Side-chain swaps in a minibinder for a thioredoxin domain-containing protein

The target is a thioredoxin domain-containing protein from Alphaproteobacteria.

Target sequence: MKKEILLSLALMLATFTPANAQDAGIPTAEREKIERVITEYIIANPELVEAALIELNRRRTVAKMLPTIDVYRSYLERDPKAGVMGNPDGDVTLVEFFDYRCGYCKRHFSEVRKLVEDDGNIRWVLRHYPVLDRQDEPPVSRLAARAGEAAVLQGKFSEFHVALMTSRGALSEQRIYDLASSVGLNVKTLKADMSTKILEKRIVNSLAVGQDIGFTGTPGYIIGEDVVLGAAGLDRMKEAVKRARAATKEVSR

Starting binder: MSRLEKFAEKLSEKLKDKYKIEYKISGDGKEIRVIAYTKDNNKKAYLTLENEDDDDVFLVNGGFLYKEYDEEDIEVKKELFELALDFVEE

Here is the predicted structure of the unmutated complex.
Amino acid sequence: MKKEILLSLALMLATFTPANAQDAGIPTAEREKIERVITEYIIANPELVEAALIELNRRRTVAKMLPTIDVYRSYLERDPKAGVMGNPDGDVTLVEFFDYRCGYCKRHFSEVRKLVEDDGNIRWVLRHYPVLDRQDEPPVSRLAARAGEAAVLQGKFSEFHVALMTSRGALSEQRIYDLASSVGLNVKTLKADMSTKILEKRIVNSLAVGQDIGFTGTPGYIIGEDVVLGAAGLDRMKEAVKRARAATKEVSR
Amino acid sequence: MSRLEKFAEKLSEKLKDKYKIEYKISGDGKEIRVIAYTKDNNKKAYLTLENEDDDDVFLVNGGFLYKEYDEEDIEVKKELFELALDFVEE
């Protein structure tokens, strides 16, 4: 009885010792086992560390782009002269920077189109980024971009964009005109519009904006406060749409 | 008066109640840098526009004067860009 009371008092006095619970403890054998398992796992799977560093660098890159995106947001999302697909009145805007010669853009197109169609409330704004032309080749990316702008003037951008993005084989000037004809564009008018200074200015401005944001390639997607670089999986884009929609509803109530 | 000088005057007149506007035109007359400062002179943003000889093509280029910038810096650059875009696409 008295011995047990003294042990209880000793235990109560011992509780005042720890400045924090972690320092009070002598490392247990269990803690040492856990630390060894973690260390062995990391050493055995160094690719996880590499993947984490790649993701960290991606996050830093995106964070640097966002202030400049905010500068251009009205132009990026609501330019009345831009090519638009999906729902023009959608509650989320998906901005895509693309090049008609970009293989990733073309391969990813069907997945992005399905995402937009299944949602039904996405405004899909297409921004030209013709960066694949080489100095010693015909400037087919720039030419296709001007043709896309001209298709807006005839009210057939969506049909023409689909034709270009789903076509196979090397793109050429003649192929551009053949695809335009196949969707009912007036090719004579298209060529005339493509040669105007105003359409050239629109392409130059789109390039300048994309470069100022920091896009180094295509495709690039802007969805609210999210940026998706390259042909990332649909899950990242779906999550970006969810976040952007949630943010829009909070502002509007 | 050059097209770049007309733009700088239009910009200064439209923004004079909000910002102090400075601009510099390059020696060859092809480039203008426009700098907007808040009234307390803490500065905030700039744009660089180009006009190549009789060509109406402008390159929209810009930045922030400081490495660290805030929502006011972003708003200044946005207003400069939107006015510049209206001017270029006129």
């Amino acid at each position: 009885m008295k011995k047990e009371i003294l042990l209880s008092l000793a235990l109560m006095l011992a509780t005042f010792t720890p400045a924090n619970a972690q320092d009070a403890g002598i490392p247990t054998a269990e803690r040492e086992k856990i630390e060894r398992v973690i260390t062995e796992y990391i050493i055995a799977n160094p690719e996880l560390v590499e993947a984490a560093l790649i993701e960290l660098n991606r996050r830093r890159t995106v964070a640097k782009m966002l202030p400049t995106i905010d500068v251009y947001r009205s132009y990026l999302e609501r330019d009345p002269k831009a090519g638009v697909m999906g729902n023009p009145d959608g509650d989320v805007t998906l901005v895509e920077f693309f090049d008609y010669r970009c293989g990733y853009c073309k391969r990813h197109f069907s997945e992005v189109r399905k995402l937009v169609e299944d949602d039904g409330n996405i405004r899909w704004v297409l921004r030209h980024y013709p960066v694949l032309d080489r100095q010693d080749e015909p400037p087919v990316s720039r030419l296709a971009a001007r043709a896309g702008e001209a298709a807006v003037l005839q009210g057939k951008f969506s049909e023409f964009h689909v034709a270009l993005m789903t076509s196979r084989g090397a793109l050429s000037e003649q192929r551009i005109y053949d695809l335009a004809s196949s969707v009912g564009l007036n090719v004579k008018t298209l060529k005339a519009d493509m040669s105007t200074k105003i359409l050239e200015k629109r392409i130059v401005n789109s390039l300048a904006v994309g470069q100022d944001i920091g896009f180094t390639g295509t495709p690039g997607y802007i969805i609210g406060e999210d940026v998706v670089l390259g042909a990332a999986g649909l899950d990242r884009m779906k999550e970006a749409v969810k976040r952007a929609r949630a943010a829009t509803k909070e502002v509007s109530r | 008066m050059s097209r770049l000088e007309k733009f700088a005057e239009k910009l200064s007149e439209k923004l004079k109640d909000k910002y102090k506007i400075e601009y510099k035109i390059s020696g060859d007359g092809k480039e203008i840098r426009v700098i907007a400062y808040t009234k307390d002179n803490n500065k905030k943003a700039y744009l660089t526009l180009e006009n190549e000889d009789d060509d109406d093509v402008f390159l929209v280029n810009g930045g922030f004067l400081y490495k660290e910038y805030d929502e006011e810096d972003i708003e200044v650059k946005k207003e400069l860009f939107e006015l510049a875009l209206d001017f270029v696409e006129e």

All structures and binding effects described here are computed, and none has been measured.

The first mutant changes the binder's glutamate 52, a strand residue with no lasting target contact, to aspartate. Relative to the reference (the best design so far, here the starting binder), would this be expected to raise or lower binding?

Result: Raise it, most likely. Asp52 forms a salt bridge with target Lys197, perhaps because the shorter side chain positions the charge better. This mutant becomes the reference.

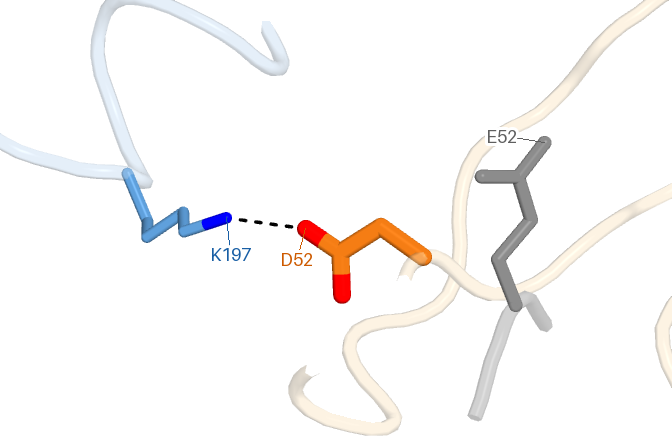
Glutamate 52 to aspartate near target Lys197, with the old side chain gray, the new one orange and target residues blue. These views use one predicted model apiece and draw its polar contacts as dashes; a bond that most other predictions lack is treated as absent in the text.

Binder Ile74, in helix 2, rests against target Pro67, Asp70 and Val71. Where does the isoleucine 74 to tyrosine mutant land relative to the reference?

Result: Below it in predicted binding. No reliable bound arrangement emerges, so crowding by the larger ring is only a guess.

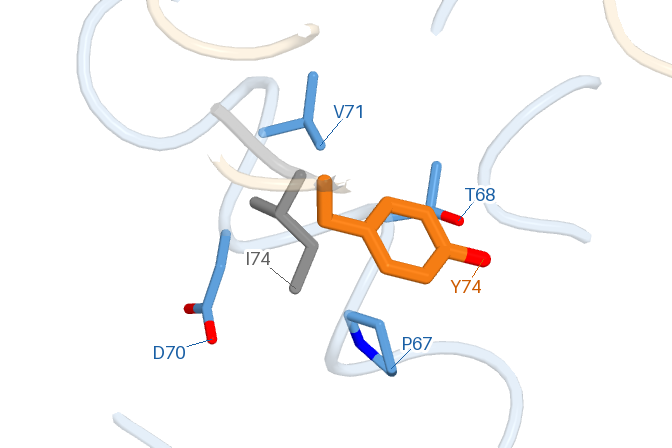
Isoleucine 74 to tyrosine, with target Pro67, Thr68, Asp70 and Val71.

Binder Lys78, one helical turn along, leans on target Val71. Does binding get worse or better with lysine 78 to arginine?

Result: Better, by prediction. Arg78 keeps that contact and hydrogen-bonds to the backbone of target Asp70, which its longer, branched tip probably reaches more easily. The swap is kept.

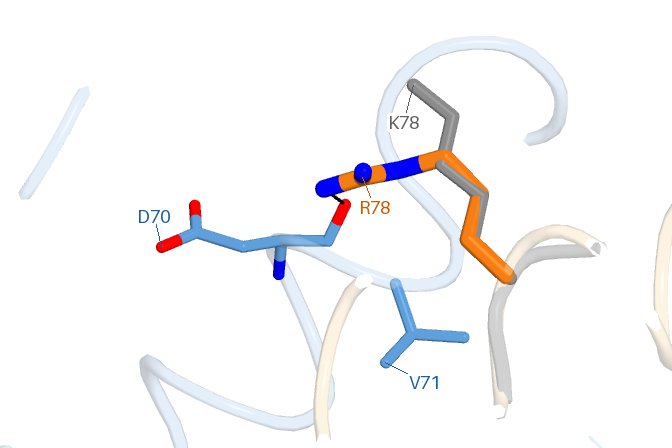
Lysine 78 to arginine, with target Asp70 and Val71.

Consider valine 60 to lysine with asparagine 61 to glutamine, both in a binder loop. Val60 only grazes target Ala208, and Asn61 has no regular partner. Does the pair raise, lower or preserve binding?

Result: It is predicted to raise it, and both swaps stay. Neither new side chain holds a steady contact, but binder Leu59 and Leu85 now meet target Asn205. The benefit may be indirect and cannot be assigned to either swap.

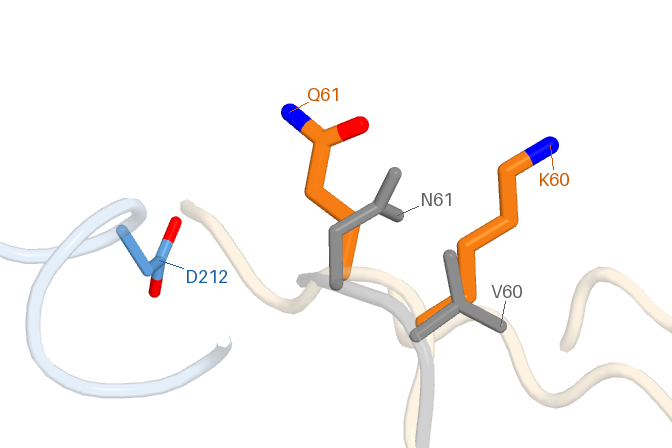
Valine 60 to lysine and asparagine 61 to glutamine, with target Asp212.

Binder Asp54, in a loop, pairs with target Lys197, while Phe58, on strand 4, covers target Glu200, Lys201 and Val204. What is the binding consequence of aspartate 54 to tryptophan plus phenylalanine 58 to valine?

Result: Decline, predicted to be large. Trp54 touches Lys197 without a salt bridge, and Val58 reaches only Val204. Lost charge pairing, lost packing or both could be responsible.

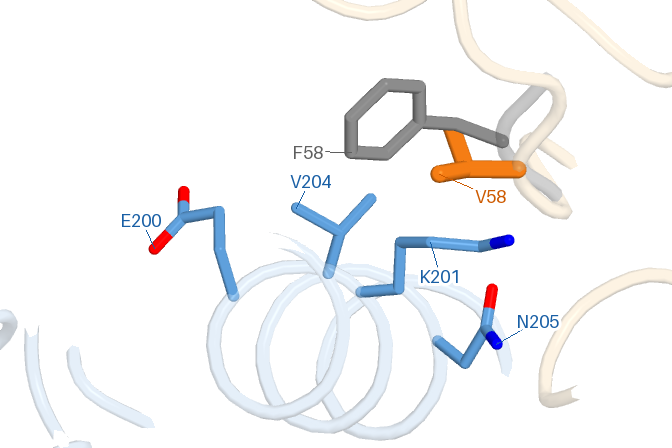
Phenylalanine 58 to valine, with target Glu200, Lys201, Val204 and Asn205.

On the binder, strand residue Asp56 forms salt bridges with target Lys197 and Lys201, loop residue Gly63 has no steady partner, and loop residue Tyr69 touches target Pro67. Would aspartate 56 to tyrosine, glycine 63 to asparagine and tyrosine 69 to methionine together be expected to raise or lower binding?

Result: Lower it, most likely. Asn63 makes a backbone hydrogen bond with target Asp212, and Met69 spreads onto target Thr68 and Val71. Neutral Tyr56, however, only lies against Lys197. The missing salt bridges may outweigh the gains, though no swap is tested alone.

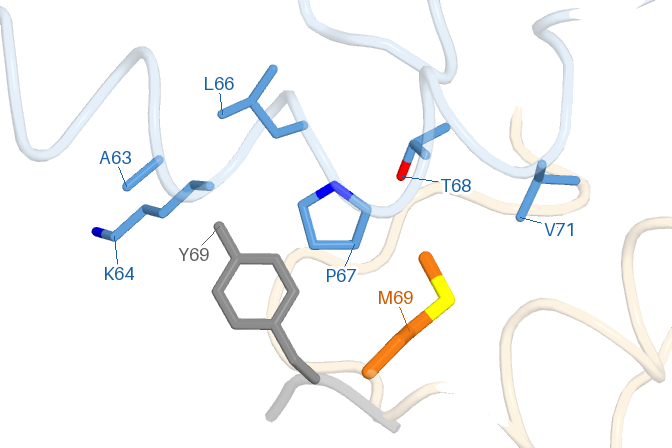
Tyrosine 69 to methionine, with target Ala63, Lys64, Leu66, Pro67, Thr68 and Val71.

Binder Lys60 has no stable contact, whereas Phe81, in helix 2, nestles against target Tyr72, Tyr75 and Val209. Where does lysine 60 to proline with phenylalanine 81 to leucine land relative to the reference?

Result: Far below it in modelled binding, with no trustworthy placement on the target. Proline may distort the loop, or leucine may underfill the aromatic patch, but there are no contacts to settle it.

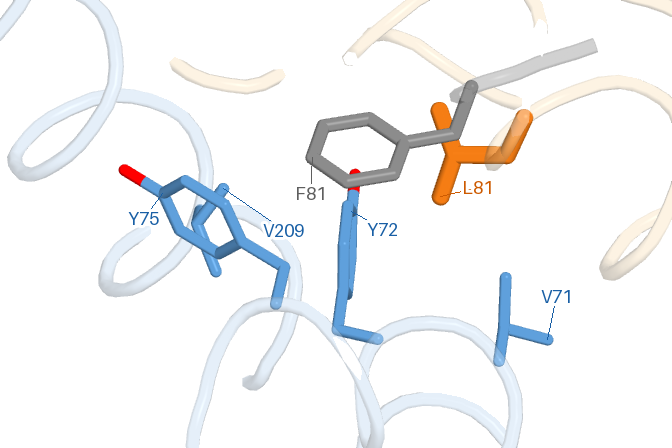
Phenylalanine 81 to leucine, with target Val71, Tyr72, Tyr75 and Val209.

Binder Lys77, in helix 2, lies along target Val71 and forms a salt bridge with target Asp212. Does binding get worse or better with lysine 77 to methionine?

Result: Much worse, by prediction. Met77 still touches Val71 but has no charge to offer Asp212, the likely cause. Binder Leu85 and Val88 also lose some packing.

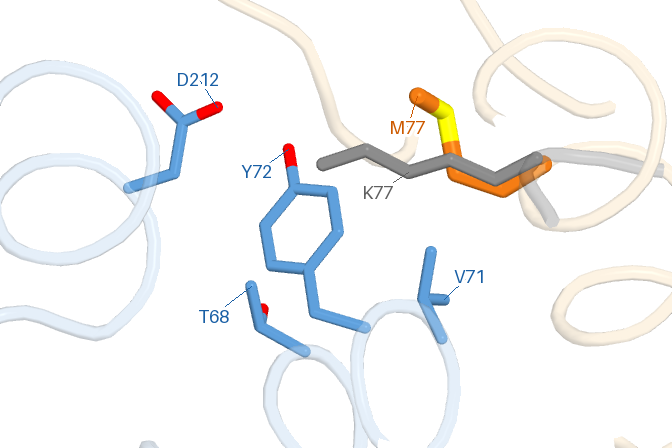
Lysine 77 to methionine, with target Thr68, Val71, Tyr72 and Asp212.

Consider arginine 3 to glutamate, tyrosine 69 to leucine and valine 88 to isoleucine in the binder. Arg3, in helix 1, sits near the like-charged target Lys201. Tyr69 touches target Pro67, and Val88, in helix 2, meets Lys201 through packing and a backbone hydrogen bond. Does this set raise, lower or preserve binding?

Result: It is predicted to raise it, and all three swaps carry forward. Leu69 and Ile88 keep the old contacts, while Glu3 makes no lasting one. Relief of repulsion is plausible, but the swaps cannot be credited separately.

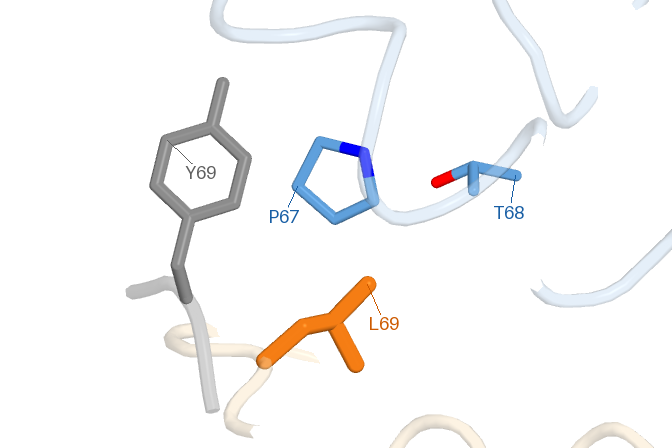
Tyrosine 69 to leucine, with target Pro67 and Thr68 and the old binder overlaid on the new pose.

Binder Phe81 still sits against target Tyr72, Tyr75 and Val209. What is the binding consequence of phenylalanine 81 to valine?

Result: Decline, and a steep one in the prediction. Val81 touches target Val71 and Tyr72 but misses Tyr75 and Val209, and binder Lys77 loses its salt bridge. The large ring appears to seat this helix.

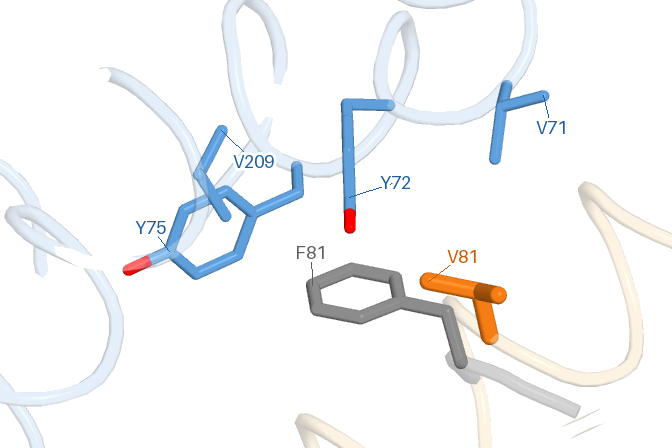
Phenylalanine 81 to valine, with target Val71, Tyr72, Tyr75 and Val209.

Neither binder Glu50, on strand 3, nor Gly63 steadily touches the target. Would glutamate 50 to serine with glycine 63 to valine be expected to raise or lower binding?

Result: Lower it, most likely. Ser50 finds no partner. Val63 makes backbone hydrogen bonds with target Tyr72 and Asp212, but binder Lys77 loses its bridge to Asp212 and Gln61 leaves target Ala208. A rearranged loop may cost more than it gains, though the swaps are not separated.

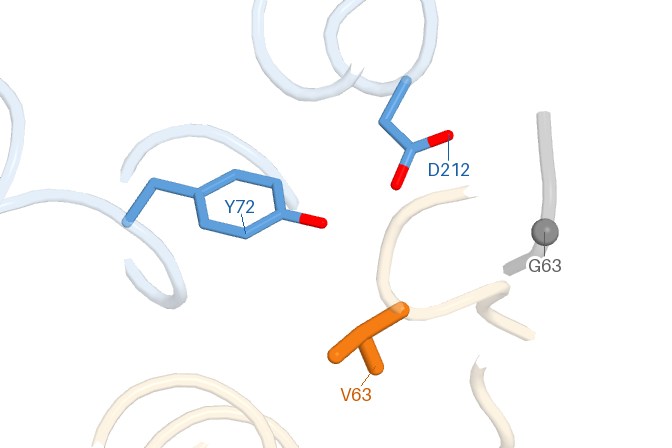
Glycine 63 to valine, with target Tyr72 and Asp212 and the old binder overlaid on the new pose.

Binder Phe58 lies across target Glu200, Lys201 and Val204. Where does phenylalanine 58 to tyrosine land relative to the reference?

Result: About on par in predicted binding, so the reference stands. Tyr58 covers the same residues, suggesting that the ring does the work and the hydroxyl adds little.

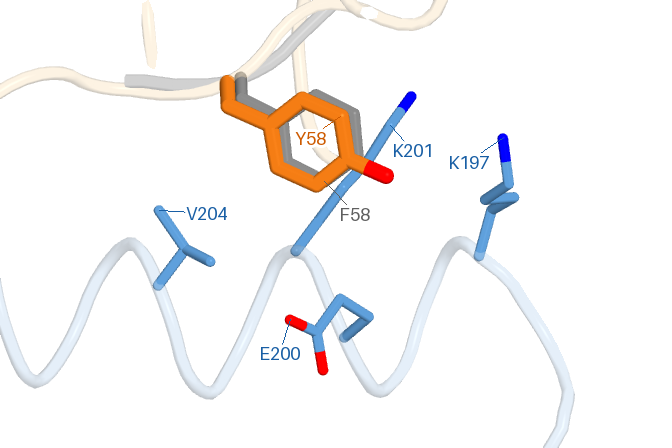
Phenylalanine 58 to tyrosine, with target Lys197, Glu200, Lys201 and Val204.

Binder Lys77 contacts target Val71 and Asp212. Does binding get worse or better with lysine 77 to leucine?

Result: Worse, by prediction. Like methionine, leucine keeps the Val71 contact and forfeits the salt bridge, so hydrophobic packing alone seems insufficient here.

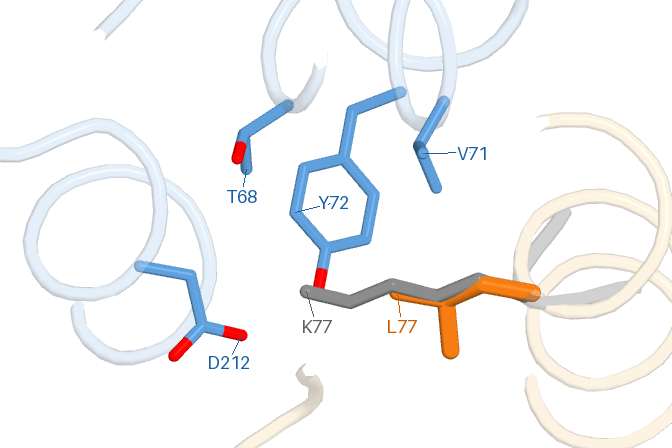
Lysine 77 to leucine, with target Thr68, Val71, Tyr72 and Asp212.

Consider phenylalanine 58 to leucine, replacing the binder ring that spans target Glu200, Lys201 and Val204. Does it raise, lower or preserve binding?

Result: It is predicted to lower it sharply. Leu58 misses Glu200, and binder Asp56 stops packing against target Lys197. Taken with the tyrosine and valine mutants, this suggests a need for a broad, flat side chain.

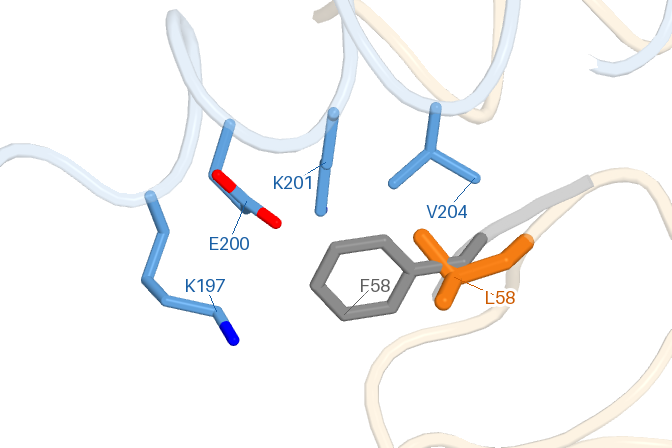
Phenylalanine 58 to leucine, with target Lys197, Glu200, Lys201 and Val204.

The best design overall carries Glu3, Asp52, Lys60, Gln61, Leu69, Arg78 and Ile88. It is predicted to bind far better than the starting binder, with a confidently modelled interface.

Final binder: MSELEKFAEKLSEKLKDKYKIEYKISGDGKEIRVIAYTKDNNKKAYLTLENDDDDDVFLKQGGFLYKELDEEDIEVKRELFELALDFIEE

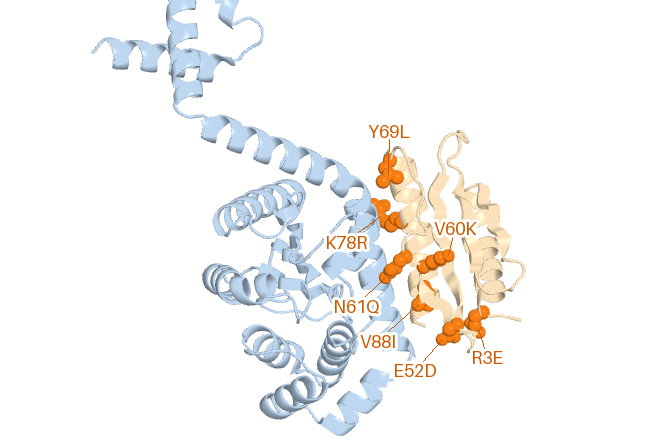
The final complex, with the target pale blue, the binder pale orange and side chains that differ from the start as orange spheres.

What does this target want from a binder? The predictions favor aromatic rings at binder position 58, over target Glu200, Lys201 and Val204, and at position 81, against target Tyr72, Tyr75 and Val209. They also favor matched charges: binder aspartates 52, 54 and 56 around target Lys197 and Lys201, Lys77 opposite target Asp212, and Arg78 reaching the backbone of target Asp70. Binder Leu59, Leu69, Ile74, Leu85 and Ile88 supply further hydrophobic packing, and Glu89 pairs with target Arg202.

The predictions argue against smaller aliphatic residues at binder positions 58 and 81, uncharged ones at 77 and tyrosine at 74. Less certainly, since these swaps come only in combination, they discourage removing the acids at 54 and 56, replacing Gly63, or putting proline at 60 or a positive charge at 3.